User: What is the target, and where does the binder sit?

Target: MPSTLAKEIEHILFSFDTTSAAMAALDKTEHLAGARLIPLPTEIGAGCGFCLRVEKKELENALNILDKADYHKVYTLYHEGKKRVIEEYVL

Starting minibinder: SPIIITPFIDKDGKLVFTLEKDGETVIIEIDGDNVRISRKNSPPILIDLSEFDGPDDPEGIAELIAQIINVGIINLLQLIEKARNQ

Computed backbone of the complex, before any changes:
Amino acid sequence: MPSTLAKEIEHILFSFDTTSAAMAALDKTEHLAGARLIPLPTEIGAGCGFCLRVEKKELENALNILDKADYHKVYTLYHEGKKRVIEEYVL
Amino acid sequence: SPIIITPFIDKDGKLVFTLEKDGETVIIEIDGDNVRISRKNSPPILIDLSEFDGPDDPEGIAELIAQIINVGIINLLQLIEKARNQ
């Protein structure tokens, strides 16, 4: 049970091992609200240069579309004032 | 084969680059922090740069886009560098 979803989470991020994987995931999820690639946040120490971002409400939909092999890890993103906070979301 | 790069500003003020090589065309549209990359027979790739925390100079942004389109974007970087030295 993910307790981090009880906070003011704004977005869900998916990381990838390759840019091709990121592009394929965007292609599968392009209909989801706010689906975009974003540059890999420096808080995430490993992965290709892009993450897939979707709005918080789309987490379940994205997970139904993407198989575990389609991505590396899942993160939550929110802000505390001007500070961006990114935390791993363990499935 | 040469890469043909055609920059222009469209009617809405967006910066557009058309890259052509060997019959393939990639269109890169930049509107503030929103980047759209279009290729033949593929859905567009949408990138949001609003929270980019790395170098935001033109060369840094070009390198990020090059990772996406898997094209010789290094030629663009070299052309930008030549332009900056003039």
């Amino acid at each position: 049970m993910p307790s981090t979803l009880a906070k003011e989470i704004e977005h869900i991020l998916f990381s990838f091992d390759t840019t091709s994987a990121a592009m394929a995931a965007l292609d599968k999820t392009e209909h989801l609200a706010g689906a975009r690639l974003i540059p890999l946040p420096t808080e995430i120490g490993a992965g290709c240069g892009f993450c897939l971002r979707v709005e918080k409400k789309e987490l379940e939909n994205a997970l139904n579309i993407l198989d575990k092999a389609d991505y590396h890890k899942v993160y939550t993103l929110y802000h505390e004032g001007k500070k961006r906070v990114i935390e791993e979301y363990v499935l | 084969s040469p890469i043909i790069i055609t920059p222009f500003i469209d009617k809405d003020g967006k910066l557009v680059f058309t890259l052509e090589k060997d019959g393939e065309t990639v269109i890169i549209e930049i509107d503030g922090d929103n980047v759209r990359i279009s290729r033949k027979n593929s859905p567009p790739i949408l990138i949001d740069l609003s929270e980019f925390d790395g170098p935001d100079d033109p060369e840094g942004i070009a390198e990020l886009i090059a990772q996406i389109i898997n094209v010789g974007i290094i030629n663009l970087l070299q052309l930008i560098e030549k332009a900056r030295n003039q």

Advisor: The target is a putative Se/S carrier protein-like domain-containing protein from Anaerococcus, or one domain of it. Its site spans the strand from R36 to P39, nearby F50, a helix bearing M23 and a polar rim including T42 and R84. The binder lays its fifth strand alongside the target strand, supported by a loop and its helix. All structures and binding changes here are computational predictions, not measurements. Each variant is compared with the template, the best design so far.

User: Binder loop residue F52 touches target P39, and helix residue I68 touches target M23 and F50. Is F52M/I68Q a stronger or weaker binder than the start?

Advisor: Weaker, as predicted, with no reliable bound pose. Lost hydrophobic packing may be responsible, but neither swap can be singled out. The start remains the template.

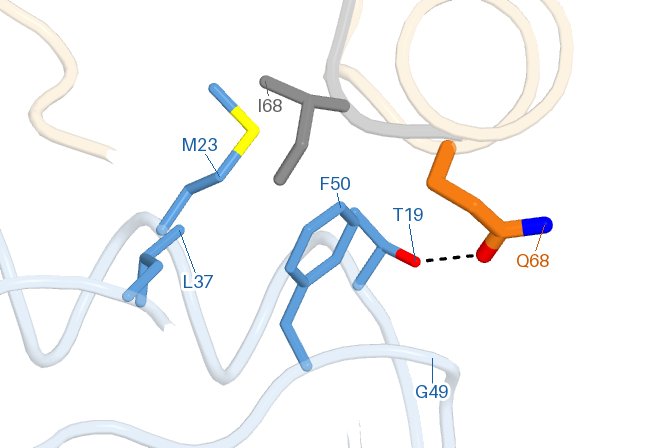
I68Q near target M23 and F50, with the old side chain gray, the new one orange and target residues blue. Each close-up shows one of several predicted models, with close polar atoms joined by dashes; some don't hold up in repeat predictions, and the text doesn't count them.

User: Binder loop residue P55 has no lasting target contact. What's the verdict on P55K?

Advisor: Favourable: predicted binding improves greatly, making this the template. K55 forms no lasting contact either, and some hydrogen bonds to target T42 and R84 disappear. The contacts don't explain the gain, though removing proline may relax the loop.

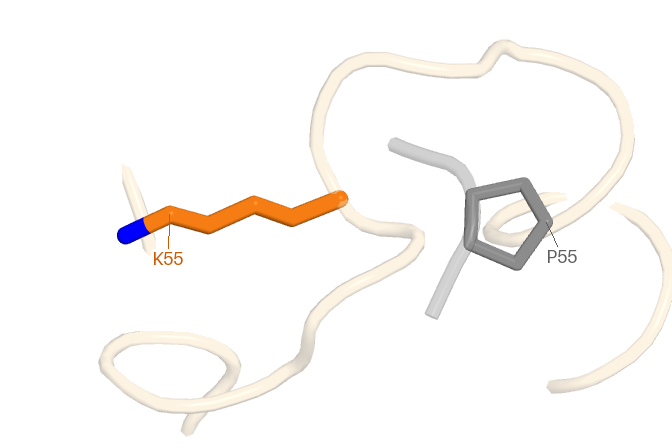
P55K, with the old binder laid onto the new pose.

User: Does F52E, replacing the binder ring against target P39, bind more tightly than the template?

Advisor: No, far less tightly in the prediction. Binder E52 and L64 both lack the P39 contact, and E51 loses its hydrogen bond to target H79. A carboxylate probably suits this nonpolar patch poorly.

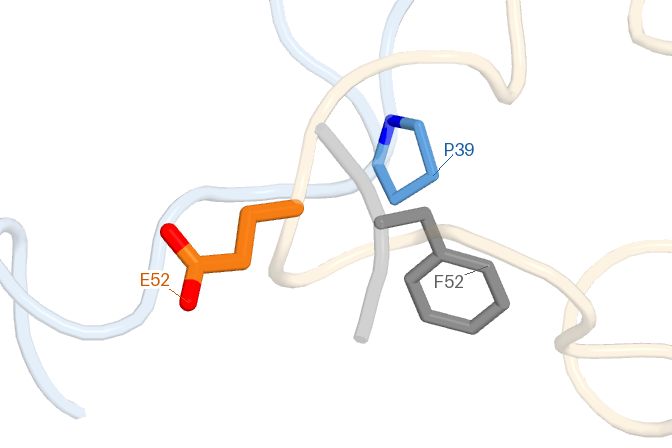
F52E beside target P39.

User: Binder helix residues G60 and L79 make no steady target contact. Does G60A/L79A leave affinity intact?

Advisor: Predicted affinity actually increases, and both swaps join the template. Neither alanine engages the target. Replacing glycine might steady the helix, but the two effects aren't separated.

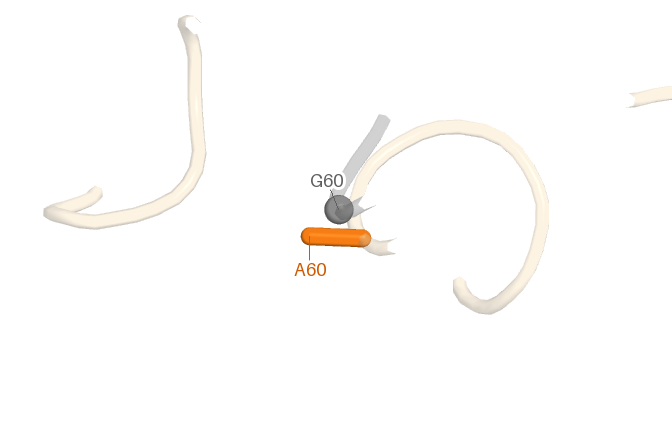
G60A, with no target residue close enough to draw.

User: Binder helix residue N75 also lacks a steady contact. How does N75W fare against the target?

Advisor: It is predicted to fare far better and becomes the template. W75 rests on target M23, probably covering exposed hydrophobic surface. The binder loop's hydrogen bonds to target T42 and R84 return, while some packing elsewhere is lost, including binder I45 against M23.

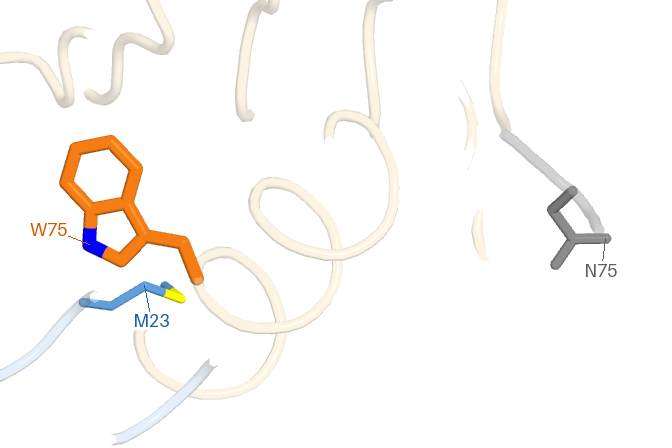
N75W beside target M23, with the old binder laid onto the new pose.

User: Binder D53 hydrogen-bonds to target T42 and forms a salt bridge with R84, while binder I68 now only grazes target F50. Is D53L/I68Y stronger or weaker?

Advisor: Much weaker, as modelled, with no dependable pose. Leucine cannot make those polar bonds and tyrosine may crowd the interface, so either or both could be responsible.

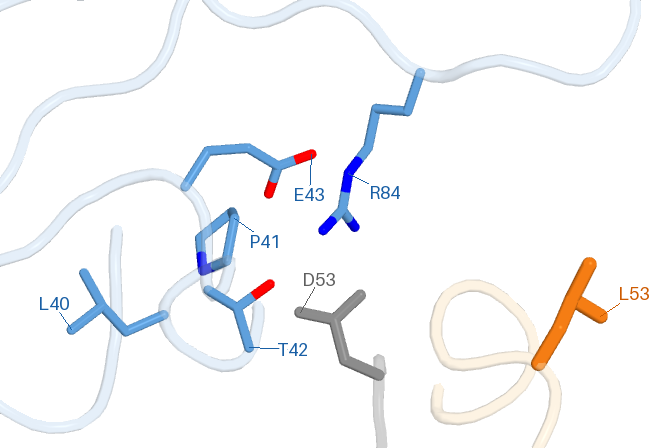
D53L near target T42, E43 and R84, with the variant laid onto the earlier pose.

User: Binder helix residue N70 just brushes target T19. What's the verdict on N70R?

Advisor: Neutral: predicted binding is unchanged, so the template stays. Arginine also just brushes T19, suggesting a peripheral position.

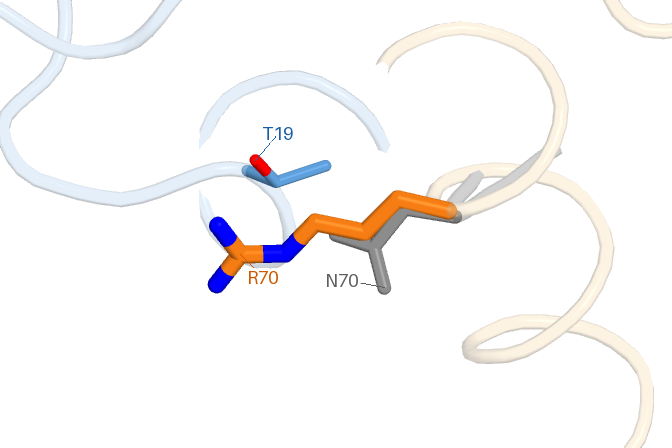
N70R beside target T19.

User: Binder loop residue P43 touches target E30, and helix residue V71 sits against target M23 and F50. Does P43S/V71Y bind more tightly?

Advisor: No, it is predicted to bind less tightly. S43 hardly reaches E30, while Y71 adds contacts with target T19 and L37. The ring may be too bulky, although the serine could also contribute.

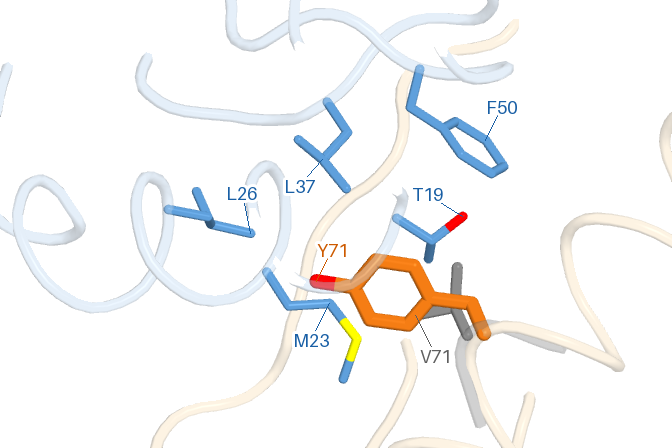
V71Y among target T19, M23, L26, L37 and F50.

User: Binder helix residue L64 leans on target P39. Does L64V leave affinity intact?

Advisor: Yes, predicted affinity is intact. Valine still reaches P39, so a shorter hydrophobic side chain seems sufficient.

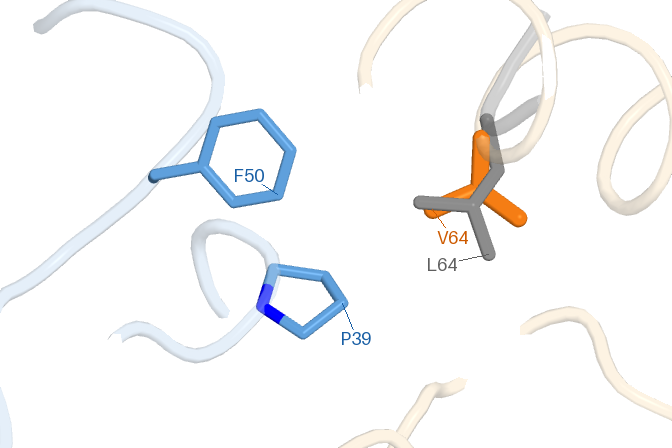
L64V near target P39 and F50.

User: How does F52W fare, enlarging the binder ring that covers target P39?

Advisor: About equally, by prediction. Tryptophan keeps the P39 contact and binder L64 gains one with target F50, perhaps offsetting loop contacts lost with target T42 and R84.

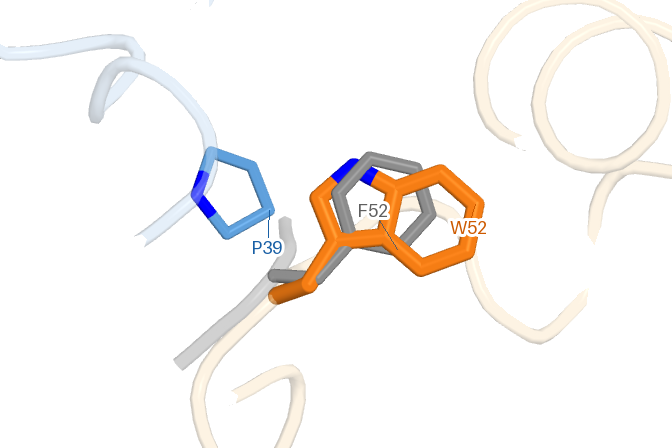
F52W beside target P39.

User: Is V71F alone, at the binder position touching target M23 and F50, stronger or weaker than the template?

Advisor: Weaker in the prediction. Like tyrosine, phenylalanine extends to target T19 and L37. Both variants with a ring here lose ground despite the added contacts, suggesting that this space suits a compact side chain.

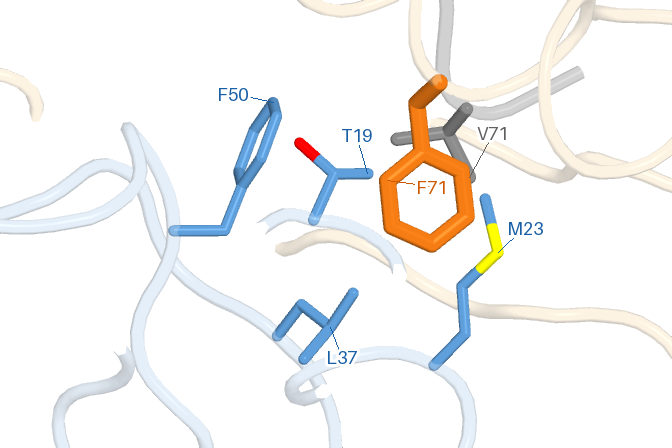
V71F among target T19, M23, L37 and F50.

User: Binder strand residue I47 nestles against target L37 and F50. What's the verdict on I47Y?

Advisor: Unfavourable, with weaker predicted binding. Tyrosine also reaches target I38 and P39, and binder D48 gains a salt bridge to target R36. The ring's bulk or its hydroxyl may nevertheless fit poorly beside the paired strands.

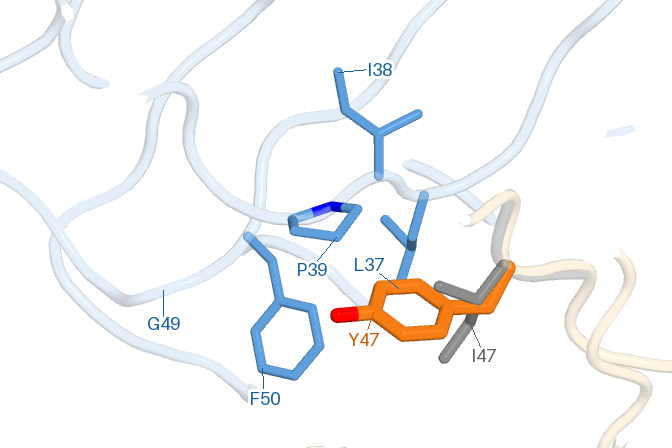
I47Y among target L37, I38, P39 and F50.

User: Binder L46 and D48 both touch target R36 and form backbone hydrogen bonds with target L37. D48 also forms a salt bridge with target R53. Does L46I/D48E bind more tightly?

Advisor: No, about as tightly, as computed. The backbone bonds persist, and E48 pairs with R36 instead of R53. The strand pairing apparently tolerates these conservative swaps.

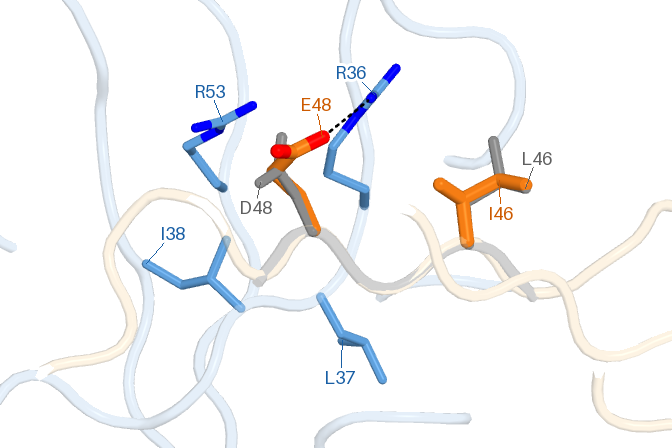
L46I/D48E near target R36, L37, I38 and R53.

User: Binder P43 touches target E30, and helix residue Q67 touches target F50. Does P43K/Q67M leave affinity intact?

Advisor: Yes, modelled affinity holds. K43 touches E30 without forming a salt bridge, and M67 meets target G49 as well as F50. Neither position seems very selective, though their effects could cancel.

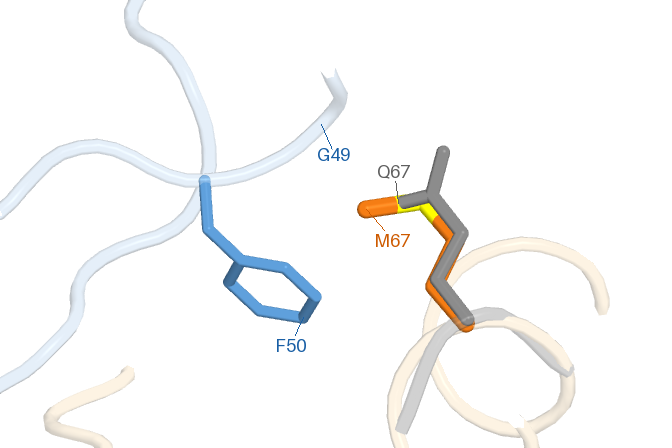
Q67M beside target G49 and F50.

User: How does F52Y fare, adding a hydroxyl to the binder ring on target P39?

Advisor: It is expected to fare about equally. Y52 stays on P39, although binder E51 loses its salt bridge to target R84. An aromatic face against the proline is probably what matters.

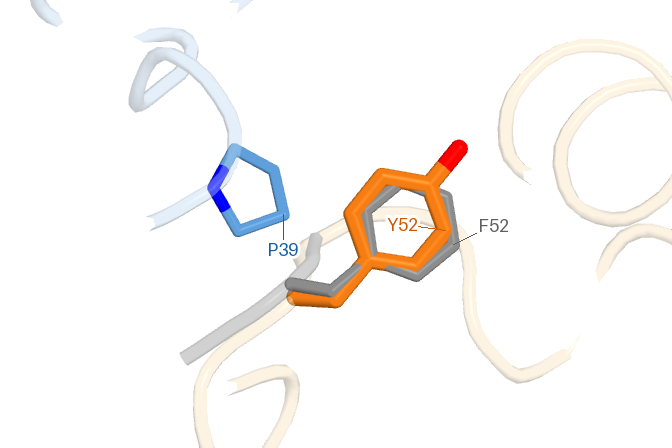
F52Y beside target P39.

User: Binder loop residue E51 hydrogen-bonds to target H79 and holds target R84 by a salt bridge and a backbone hydrogen bond. Is E51L stronger or weaker?

Advisor: Neither: it is predicted to be on par with the template. Of those bonds only the backbone one survives, so the carboxylate appears dispensable.

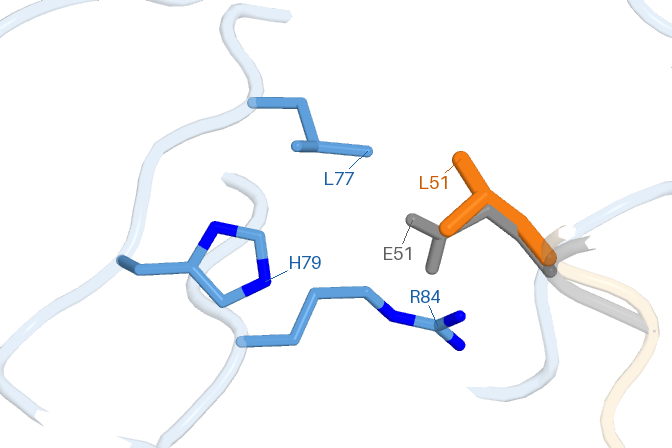
E51L near target L77, H79 and R84.

User: Binder W75 lies against target M23. What's the verdict on W75L?

Advisor: Neutral, with predicted binding about the same. Leucine also covers M23, suggesting that hydrophobic contact matters more here than an aromatic ring.

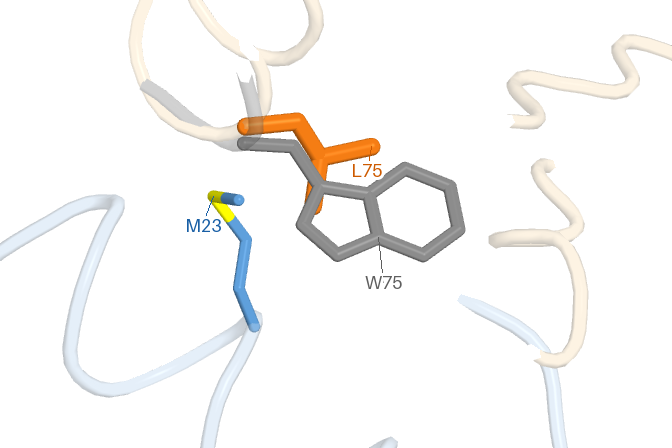
W75L beside target M23.

User: Binder Q67 contacts target F50. Does Q67A bind more tightly than the template?

Advisor: No, just as tightly in the prediction. Alanine still touches F50, and binder I68 now joins it there, so glutamine's amide seems unnecessary.

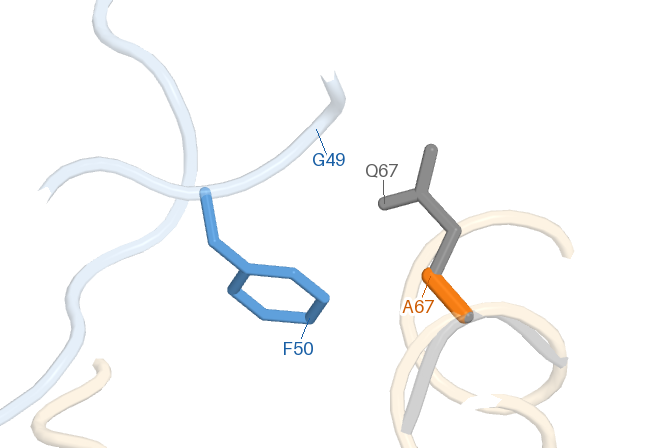
Q67A beside target G49 and F50.

User: Binder helix residue I61 has no regular target partner. Does I61R leave affinity intact?

Advisor: Yes, computed affinity is intact. Arginine finds no partner either, probably because the position lies outside the interface.

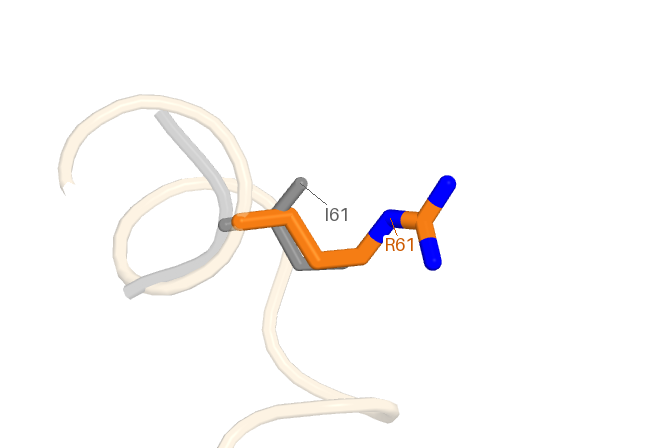
I61R, with no target residue close enough to draw.

User: Which design comes out best overall?

Advisor: The template carrying P55K/G60A/N75W/L79A, which is predicted to bind far better than the start and has a confidently modelled interface.

Its sequence: SPIIITPFIDKDGKLVFTLEKDGETVIIEIDGDNVRISRKNSPPILIDLSEFDGKDDPEAIAELIAQIINVGIIWLLQAIEKARNQ

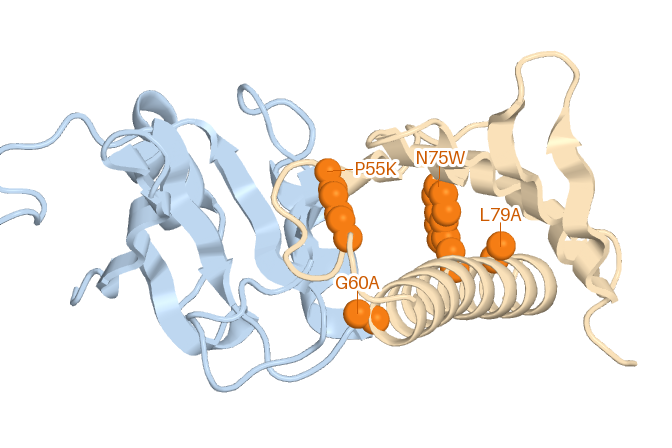
The final complex, with the target pale blue, the binder pale orange and side chains that differ from the start as orange spheres.

User: What does this target want from a binder?

Advisor: The predictions favor a strand whose positions 46 and 48 pair with the backbone of target L37, with an acid at 48 facing target R36 or R53. Beside it, they favor aliphatic binder residues: I47 against target L37 and F50, and V71 against target M23 and F50. Tryptophan or leucine at binder position 75 gives M23 further cover.

Target P39 is best served by an aromatic ring at binder position 52, supported by leucine or valine at 64. Binder D53, which bonds to target T42 and R84, and I68 are prudent to keep, though neither is swapped alone. Binder positions 51, 61, 67 and 70 look tolerant. Away from the contacts, the predictions favor lysine over proline at 55, and the alanine pair at 60 and 79.

They argue against an acid at binder position 52 and against aromatic rings at 47 or 71, where extra contacts come with weaker predicted binding.